The target is an ATP-binding protein from Bacteroidales.

Target sequence: MEVDFVLNRPPYRVYIQSAFHMPTPEKEQQERRPLLSINDHFRKIVIVGDDIHRKEDELGVLTIGLLDFLTDKNLLEQG

Starting minibinder: SVFTRRGDRSIRETKRKLREIGSDDSRRLLEILERAERGDLTLEEVQEHAEFLREFIRARYGSRDPEDEKLIELGTFVIIALAIIEWELQ

Folding the sequences together gives this model.
């Protein structure tokens, strides 16, 4: 498996990449690629060091800032 | 488990970088990561370390000190591991 972390607790599974800096679209795509290669419907998250508005793309990959991730204690419980 | 094959490589690199820094802060992060890797943490310990890491990161966020930036990056990896372990132990 090519991602950093997998939380595997049925019925939930969450795939997580840690990408502290994504300063360019090329770097962002590089970090998202392993998640996109997973052909299932489970939650896919990229955590970045920047303080951004969390965003979810059309393929369901959530990109969330580190401080936002630290604050949202329910994030991993929602699949 | 919370760690994949890529995750194992990332753990080795994170430990190497923490050893290179060699500060009291980096040594504490290293110990936490090694215990997380071994599965040697109770839920209470995970929660205590996670709170420490949140404060650790918040205190340094936005710092222009290169060592602080490195410590935040490495600490980010550690706290993600702790968050997942916390969820699994509940």
């Amino acid at each position: 498996m090519e991602v950093d972390f997998v939380l595997n607790r049925p019925p939930y599974r969450v795939y997580i990449q840690s990408a502290f800096h994504m300063p360019t679209p090329e770097k962002e795509q590089q970090e998202r690629r392993p998640l996109l290669s997973i052909n299932d419907h489970f939650r896919k998250i990229v955590i970045v060091g920047d303080d951004i508005h969390r965003k979810e793309d059309e393929l369901g990959v959530l990109t969330i800032g580190l401080l936002d991730f630290l604050t949202d204690k329910n994030l991993l419980e929602q699949g | 488990s919370v760690f994949t094959r890529r995750g194992d490589r990332s753990i080795r690199e994170t430990k190497r970088k923490l050893r290179e820094i060699g500060s009291d802060d980096s040594r504490r992060l290293l110990e936490i990561l090694e215990r997380a890797e071994r599965g040697d943490l109770t839920l209470e310990e995970v929660q205590e370390h996670a709170e420490f890491l949140r404060e650790f990161i918040r205190a340094r966020y936005g710092s222009r000190d290169p060592e602080d930036e490195k410590l935040i990056e490495l600490g980010t990896f550690v706290i993600i591991a702790l968050a997942i372990i916390e969820w699994e132990l509940q």

All structures and outcomes here are computed predictions, and none has been tested by experiment.

The first mutant carries G7Q in helix 1 of the binder, where the glycine only grazes target V3 and D4. It ranks better than the starting design and becomes the incumbent. The pose shifts, and the glutamine forms a hydrogen bond to the backbone of target V6. Binder V2, F3 and T4 give up contacts with the target's N-terminal segment, while I57 and Y61 gain contacts with target L70 and L66, respectively. The benefit may therefore come from the new seating as well as the new bond.

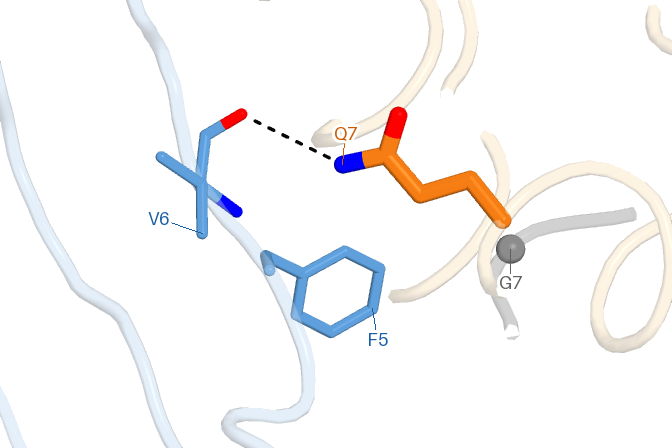
G7Q near target F5 and V6, with the old binder laid onto the new pose, the old side chain gray, the new one orange and target residues blue. Here and below, any dashes link polar atoms that lie close in one sampled model; the text counts only contacts that most of the models share.

E34R reverses a charge in binder helix 2, at a position with no lasting contact with the target. The mutant is far inferior by the score and is set aside. The arginine finds no partner either, and the salt bridge from binder R6 to target E2 disappears, as does the contact of binder Y61 with target L66. Local contacts do not explain so large an effect.

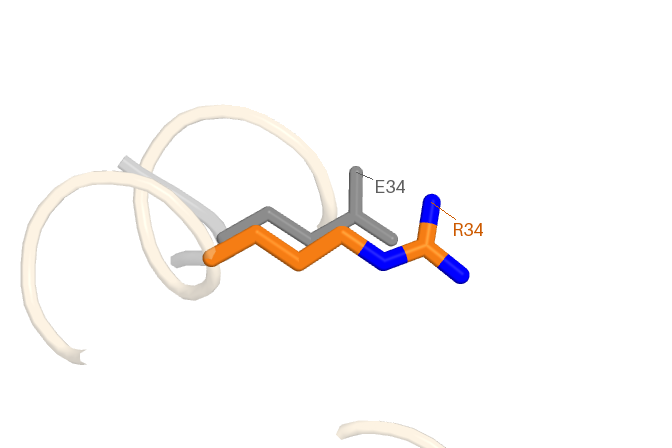
E34R, with no target residue close enough to be drawn.

Y61F removes the hydroxyl from a binder loop tyrosine that hydrogen bonds to the backbone of target G49 and D51 and rests against L66 and L67. The mutant comes out behind in the prediction. Phenylalanine still meets G49 and both leucines but cannot make the hydrogen bonds, which suggests that the hydroxyl helps anchor the binder to this target loop.

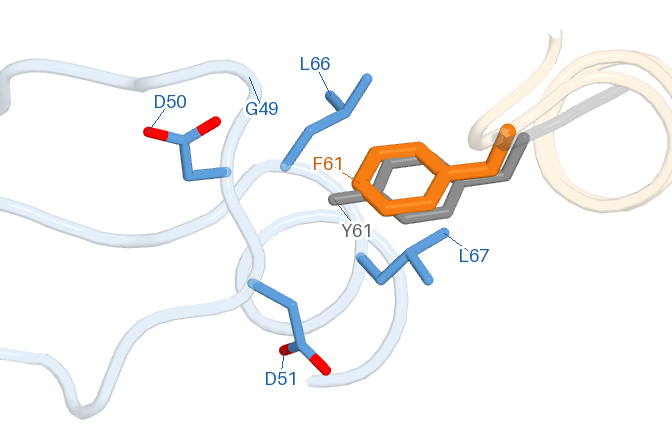
Y61F with target G49, D50, D51, L66 and L67.

Q7L replaces the binder glutamine bonded to the backbone of target V6 with a nonpolar residue of similar size. This is expected to be a much weaker binder, and Q7 stays. The model cannot place the mutant on the target with confidence, so no new contacts can be described. An exposed backbone edge plausibly calls for a hydrogen-bonding partner, which leucine's side chain cannot be.

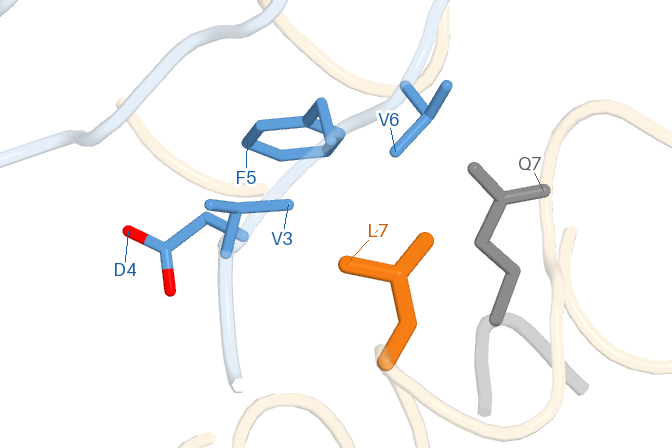
Q7L with target V3, D4, F5 and V6.

In binder helix 4, A83L enlarges an alanine that scarcely reaches target L7 and L76. The mutant is superior by the score and takes over as the incumbent. Leucine lies against target F69, probably filling hydrophobic space that alanine leaves open. Binder I80 loses touch with target I16 and F69, but I84 gains a contact with target F5, and R58 a hydrogen bond to target T71.

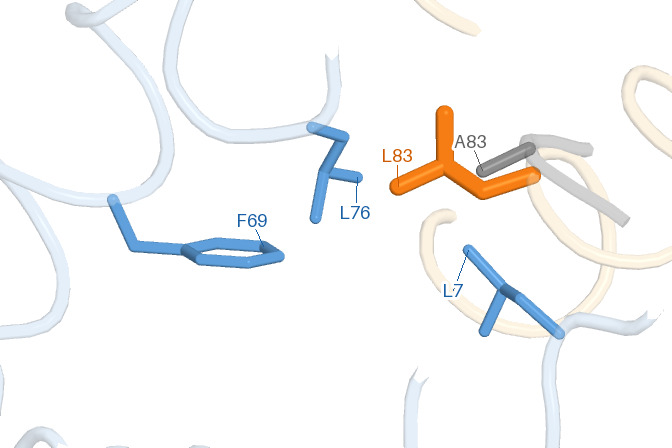
A83L with target L7, F69 and L76.

E37A trims a glutamate in binder helix 2 that has no regular partner on the target. The mutant ranks worse and is dropped. Alanine is equally out of contact, and although binder W87 separates from target R13, the interface offers no clear explanation.

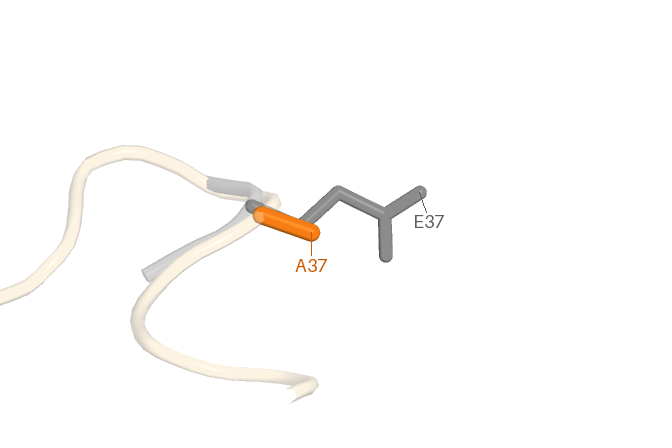
E37A, with no target residue near enough to be shown.

I57T alters an isoleucine in binder helix 3 that sits against target L66 and L70. The prediction puts this mutant far behind the incumbent. Threonine retains only L70, and the bond from binder R58 to target T71 is lost. A shorter, partly polar side chain seems a poor cover for this leucine surface.

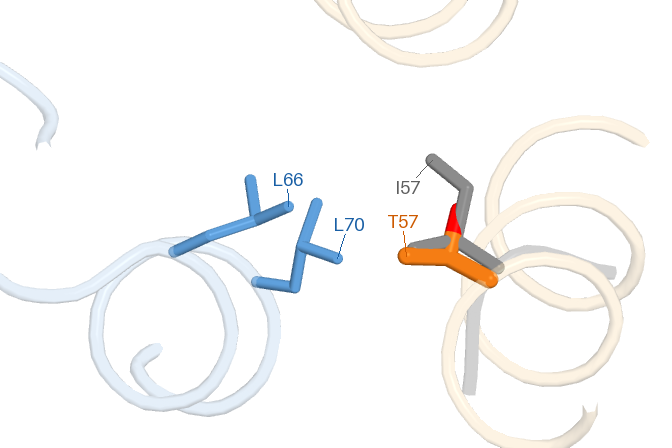
I57T with target L66 and L70.

L83Q puts an amide in place of the binder leucine that contacts target F69. It ranks far worse, so the leucine is kept. Glutamine meets target L76 instead of F69, and binder I84 and W87 lose their contacts with target F5 and Y12, respectively. The likely cost is that of placing a polar group among hydrophobic residues.

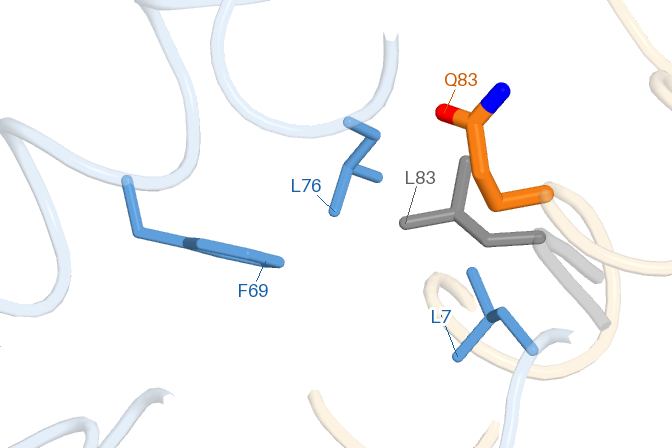
L83Q with target L7, F69 and L76.

I80Y introduces a large aromatic residue in binder helix 4, where isoleucine touches target F5. The mutant ranks about level with the incumbent, which stands. Tyrosine keeps F5, reaches target I47 and hydrogen bonds to S18. Meanwhile binder T76 leaves target L66 and binder I84 leaves F5, so the ring's gains may be offset by poorer packing around it.

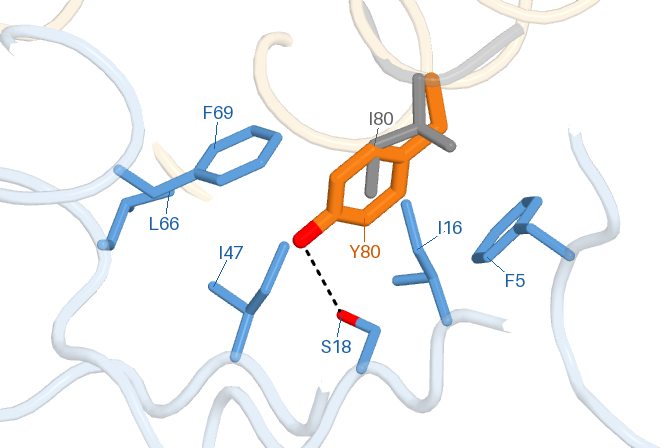
I80Y with target F5, I16, S18, I47, L66 and F69.

L83S exchanges the binder leucine beside target F69 for a small polar residue. The result is expected to be a far weaker binder and is not retained. Serine only brushes target F69 and L70, the pose moves, and binder R6 and R54 lose their polar links to target D4 and L70, respectively. Taken with alanine and glutamine, this suggests that position 83 needs both bulk and a nonpolar surface.

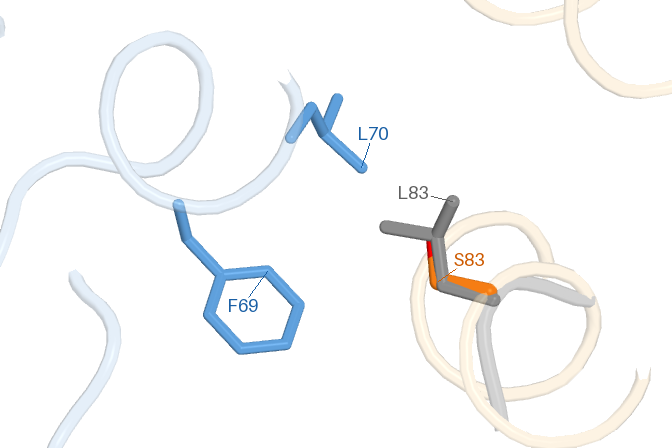
L83S with target F69 and L70, the old binder laid onto the new pose.

I57M offers a flexible, unbranched side chain where binder I57 spans target L66 and L70. It is inferior by the score, and isoleucine remains. Like threonine, methionine holds L70 but misses L66, while binder I79 and L83 lose their contacts with target L70 and F69, respectively. Hydrophobicity alone appears insufficient here, and isoleucine's shape may be what lets it reach both leucines.

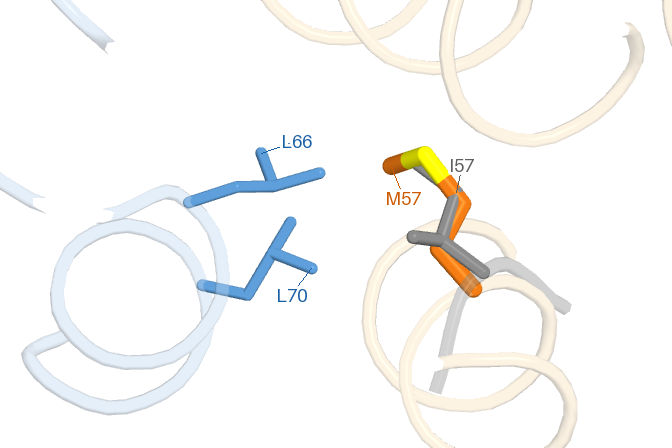
I57M with target L66 and L70.

Y61N substitutes a short amide for the binder tyrosine that links the backbone of target G49 and D51 with L66 and L67. This mutant comes out far behind in the prediction. Of those contacts, asparagine preserves only L67. Since phenylalanine costs less, the ring and the hydroxyl probably both contribute, the ring covering the leucines and holding the hydroxyl within reach of the loop.

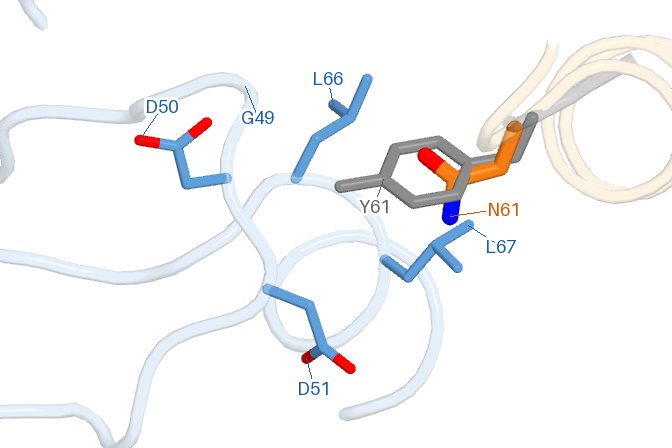
Y61N with target G49, D50, D51, L66 and L67.

E73A shortens a glutamate in binder helix 4 that lies along target F20 and hydrogen bonds to H21. The mutant is expected to be a weaker binder and is discarded. Alanine still touches F20, but the bond to H21 is gone, along with the salt bridge between binder R6 and target D4. The polar end of the glutamate thus seems useful.

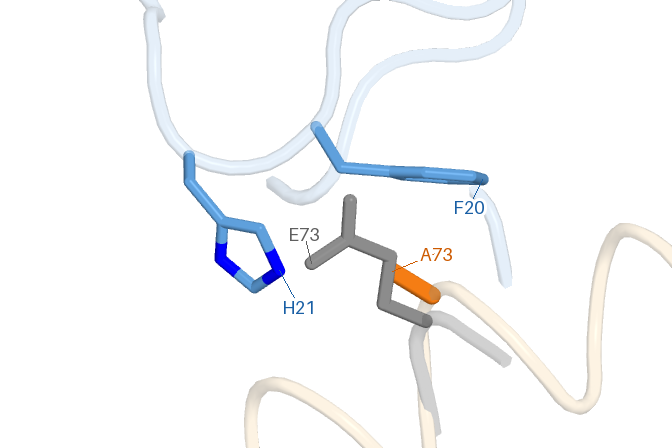
E73A with target F20 and H21.

R58F, in binder helix 3, replaces the arginine that hydrogen bonds to target T71. The score is essentially unchanged, and the incumbent holds. Phenylalanine settles against target L67, L70 and T71, apparently trading the hydrogen bond for nonpolar contact of similar worth.

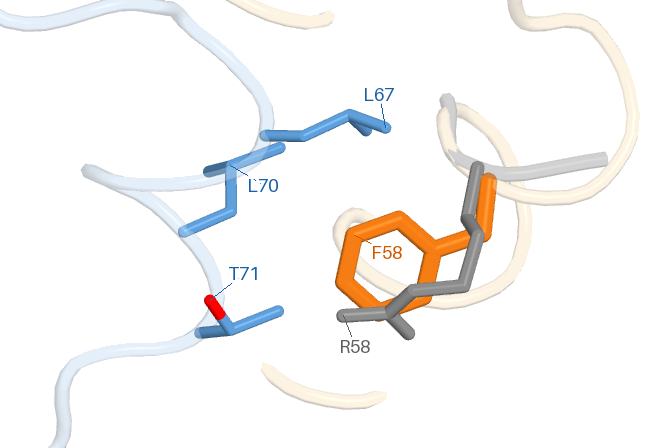
R58F with target L67, L70 and T71.

R58M replaces the same binder arginine, bonded to target T71, with methionine. This mutant comes out ahead in the prediction and is the new incumbent. Methionine lies against target L67 and T71. It touches less of the target helix than phenylalanine does, so its advantage may be a flexible chain that fits the surface more easily than a rigid ring.

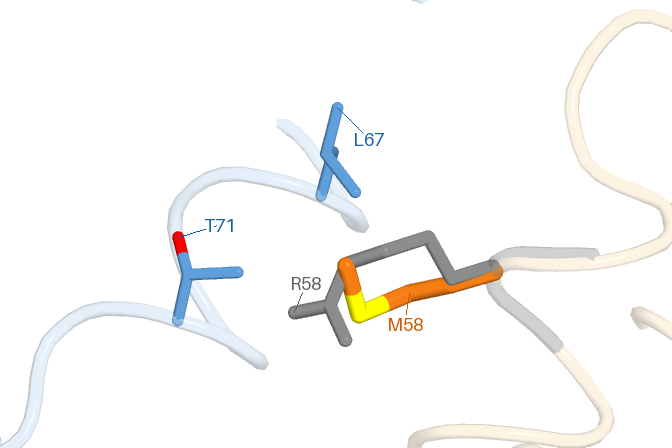
R58M with target L67 and T71.

L83F places an aromatic ring where binder L83 meets target F69. The mutant is on a par with the incumbent by the score, and leucine is retained. Phenylalanine contacts both F69 and target L76, and binder I80 regains target I16 and F69. The site seems to accept either large hydrophobic residue, with no further reward for the extra bulk.

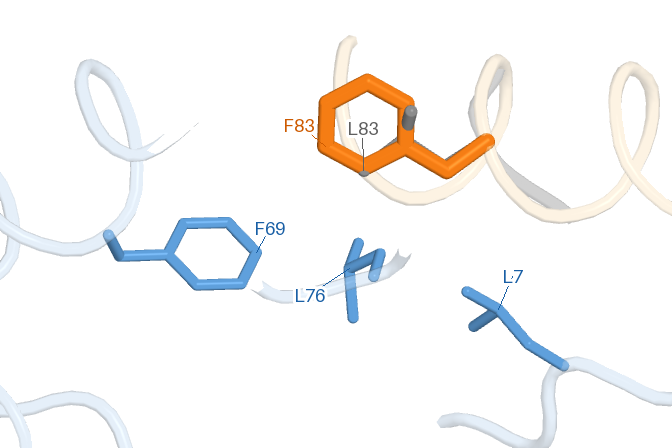
L83F with target L7, F69 and L76.

I80V takes a methylene group from the binder isoleucine touching target F5. It ranks far worse and is not carried forward. Valine still contacts F5 and also touches target F69, while the salt bridge from binder R6 to target D4 is lost. These contacts hardly account for the size of the drop, although the tolerance of tyrosine suggests that valine underfills the site.

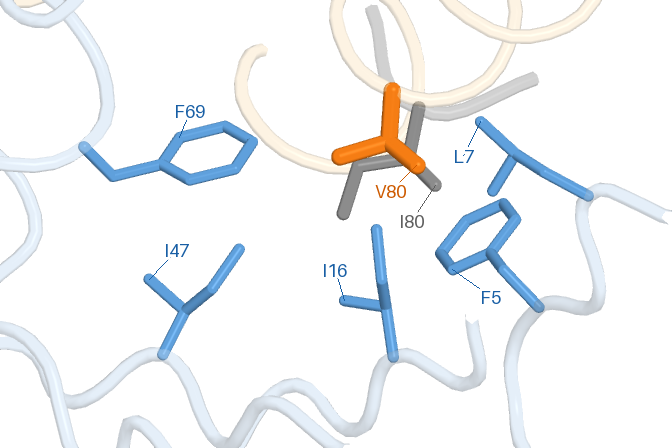
I80V with target F5, L7, I16, I47 and F69.

E88A removes a charge near the end of binder helix 4, where the glutamate makes only a glancing contact with target N8. The prediction shows no real difference, and the incumbent is unchanged. Alanine is just as marginal to N8, so this side chain probably contributes little.

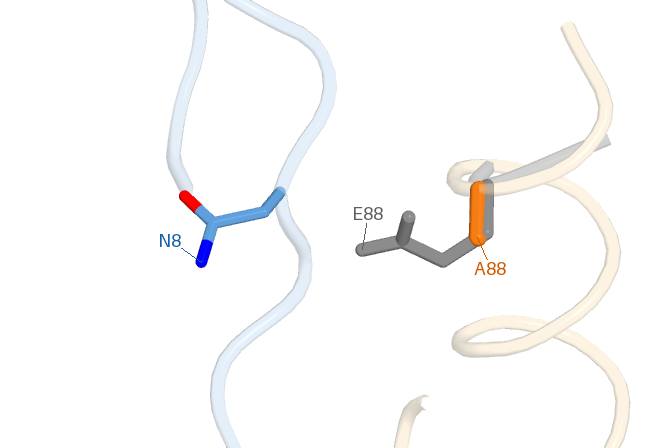
E88A with target N8.

The best design overall is G7Q/R58M/A83L, which ranks far better than the start and has a confidently predicted interface.

Final minibinder: SVFTRRQDRSIRETKRKLREIGSDDSRRLLEILERAERGDLTLEEVQEHAEFLREFIMARYGSRDPEDEKLIELGTFVIIALLIIEWELQ

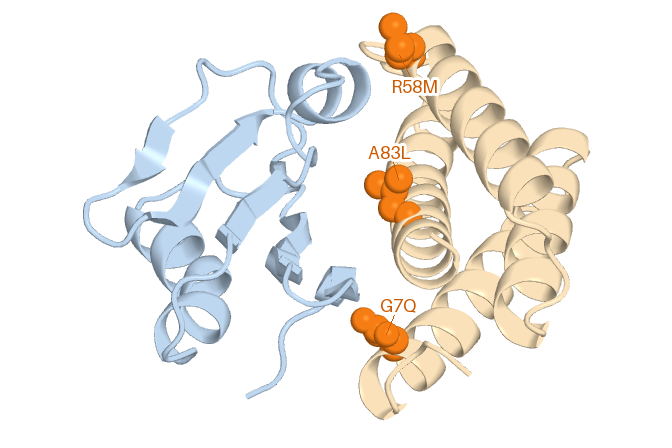
The final complex, with the target pale blue, the binder pale orange and the side chains that differ from the start as orange spheres.

The predictions favor a binder that covers the target's hydrophobic face with closely fitted nonpolar side chains. Along the target helix from L66 to T71, this means isoleucine at binder position 57, methionine at 58, and leucine or phenylalanine at 83. Against target F5, position 80 does well with isoleucine or tyrosine. Binder F77, I79, I84 and W87 extend this surface, with W87 lying among target L7, R9, Y12, V14 and L76, although no substitution tests their importance.

Around that core, the predictions favor specific polar partners. Binder Y61 joins leucine packing to hydrogen bonds with the backbone of target G49 and D51. Binder Q7 bonds to the target's N-terminal backbone, at D4 in the final model, and E73 sits by target F20, where it can also reach H21. The substitutions to avoid are small or polar residues at 83, threonine or methionine at 57, valine at 80, leucine at 7, and the loss of the tyrosine at 61 or the glutamate at 73. Binder E34 and E37 are also best left in place, since changing them is predicted to weaken binding even though neither keeps contact with the target.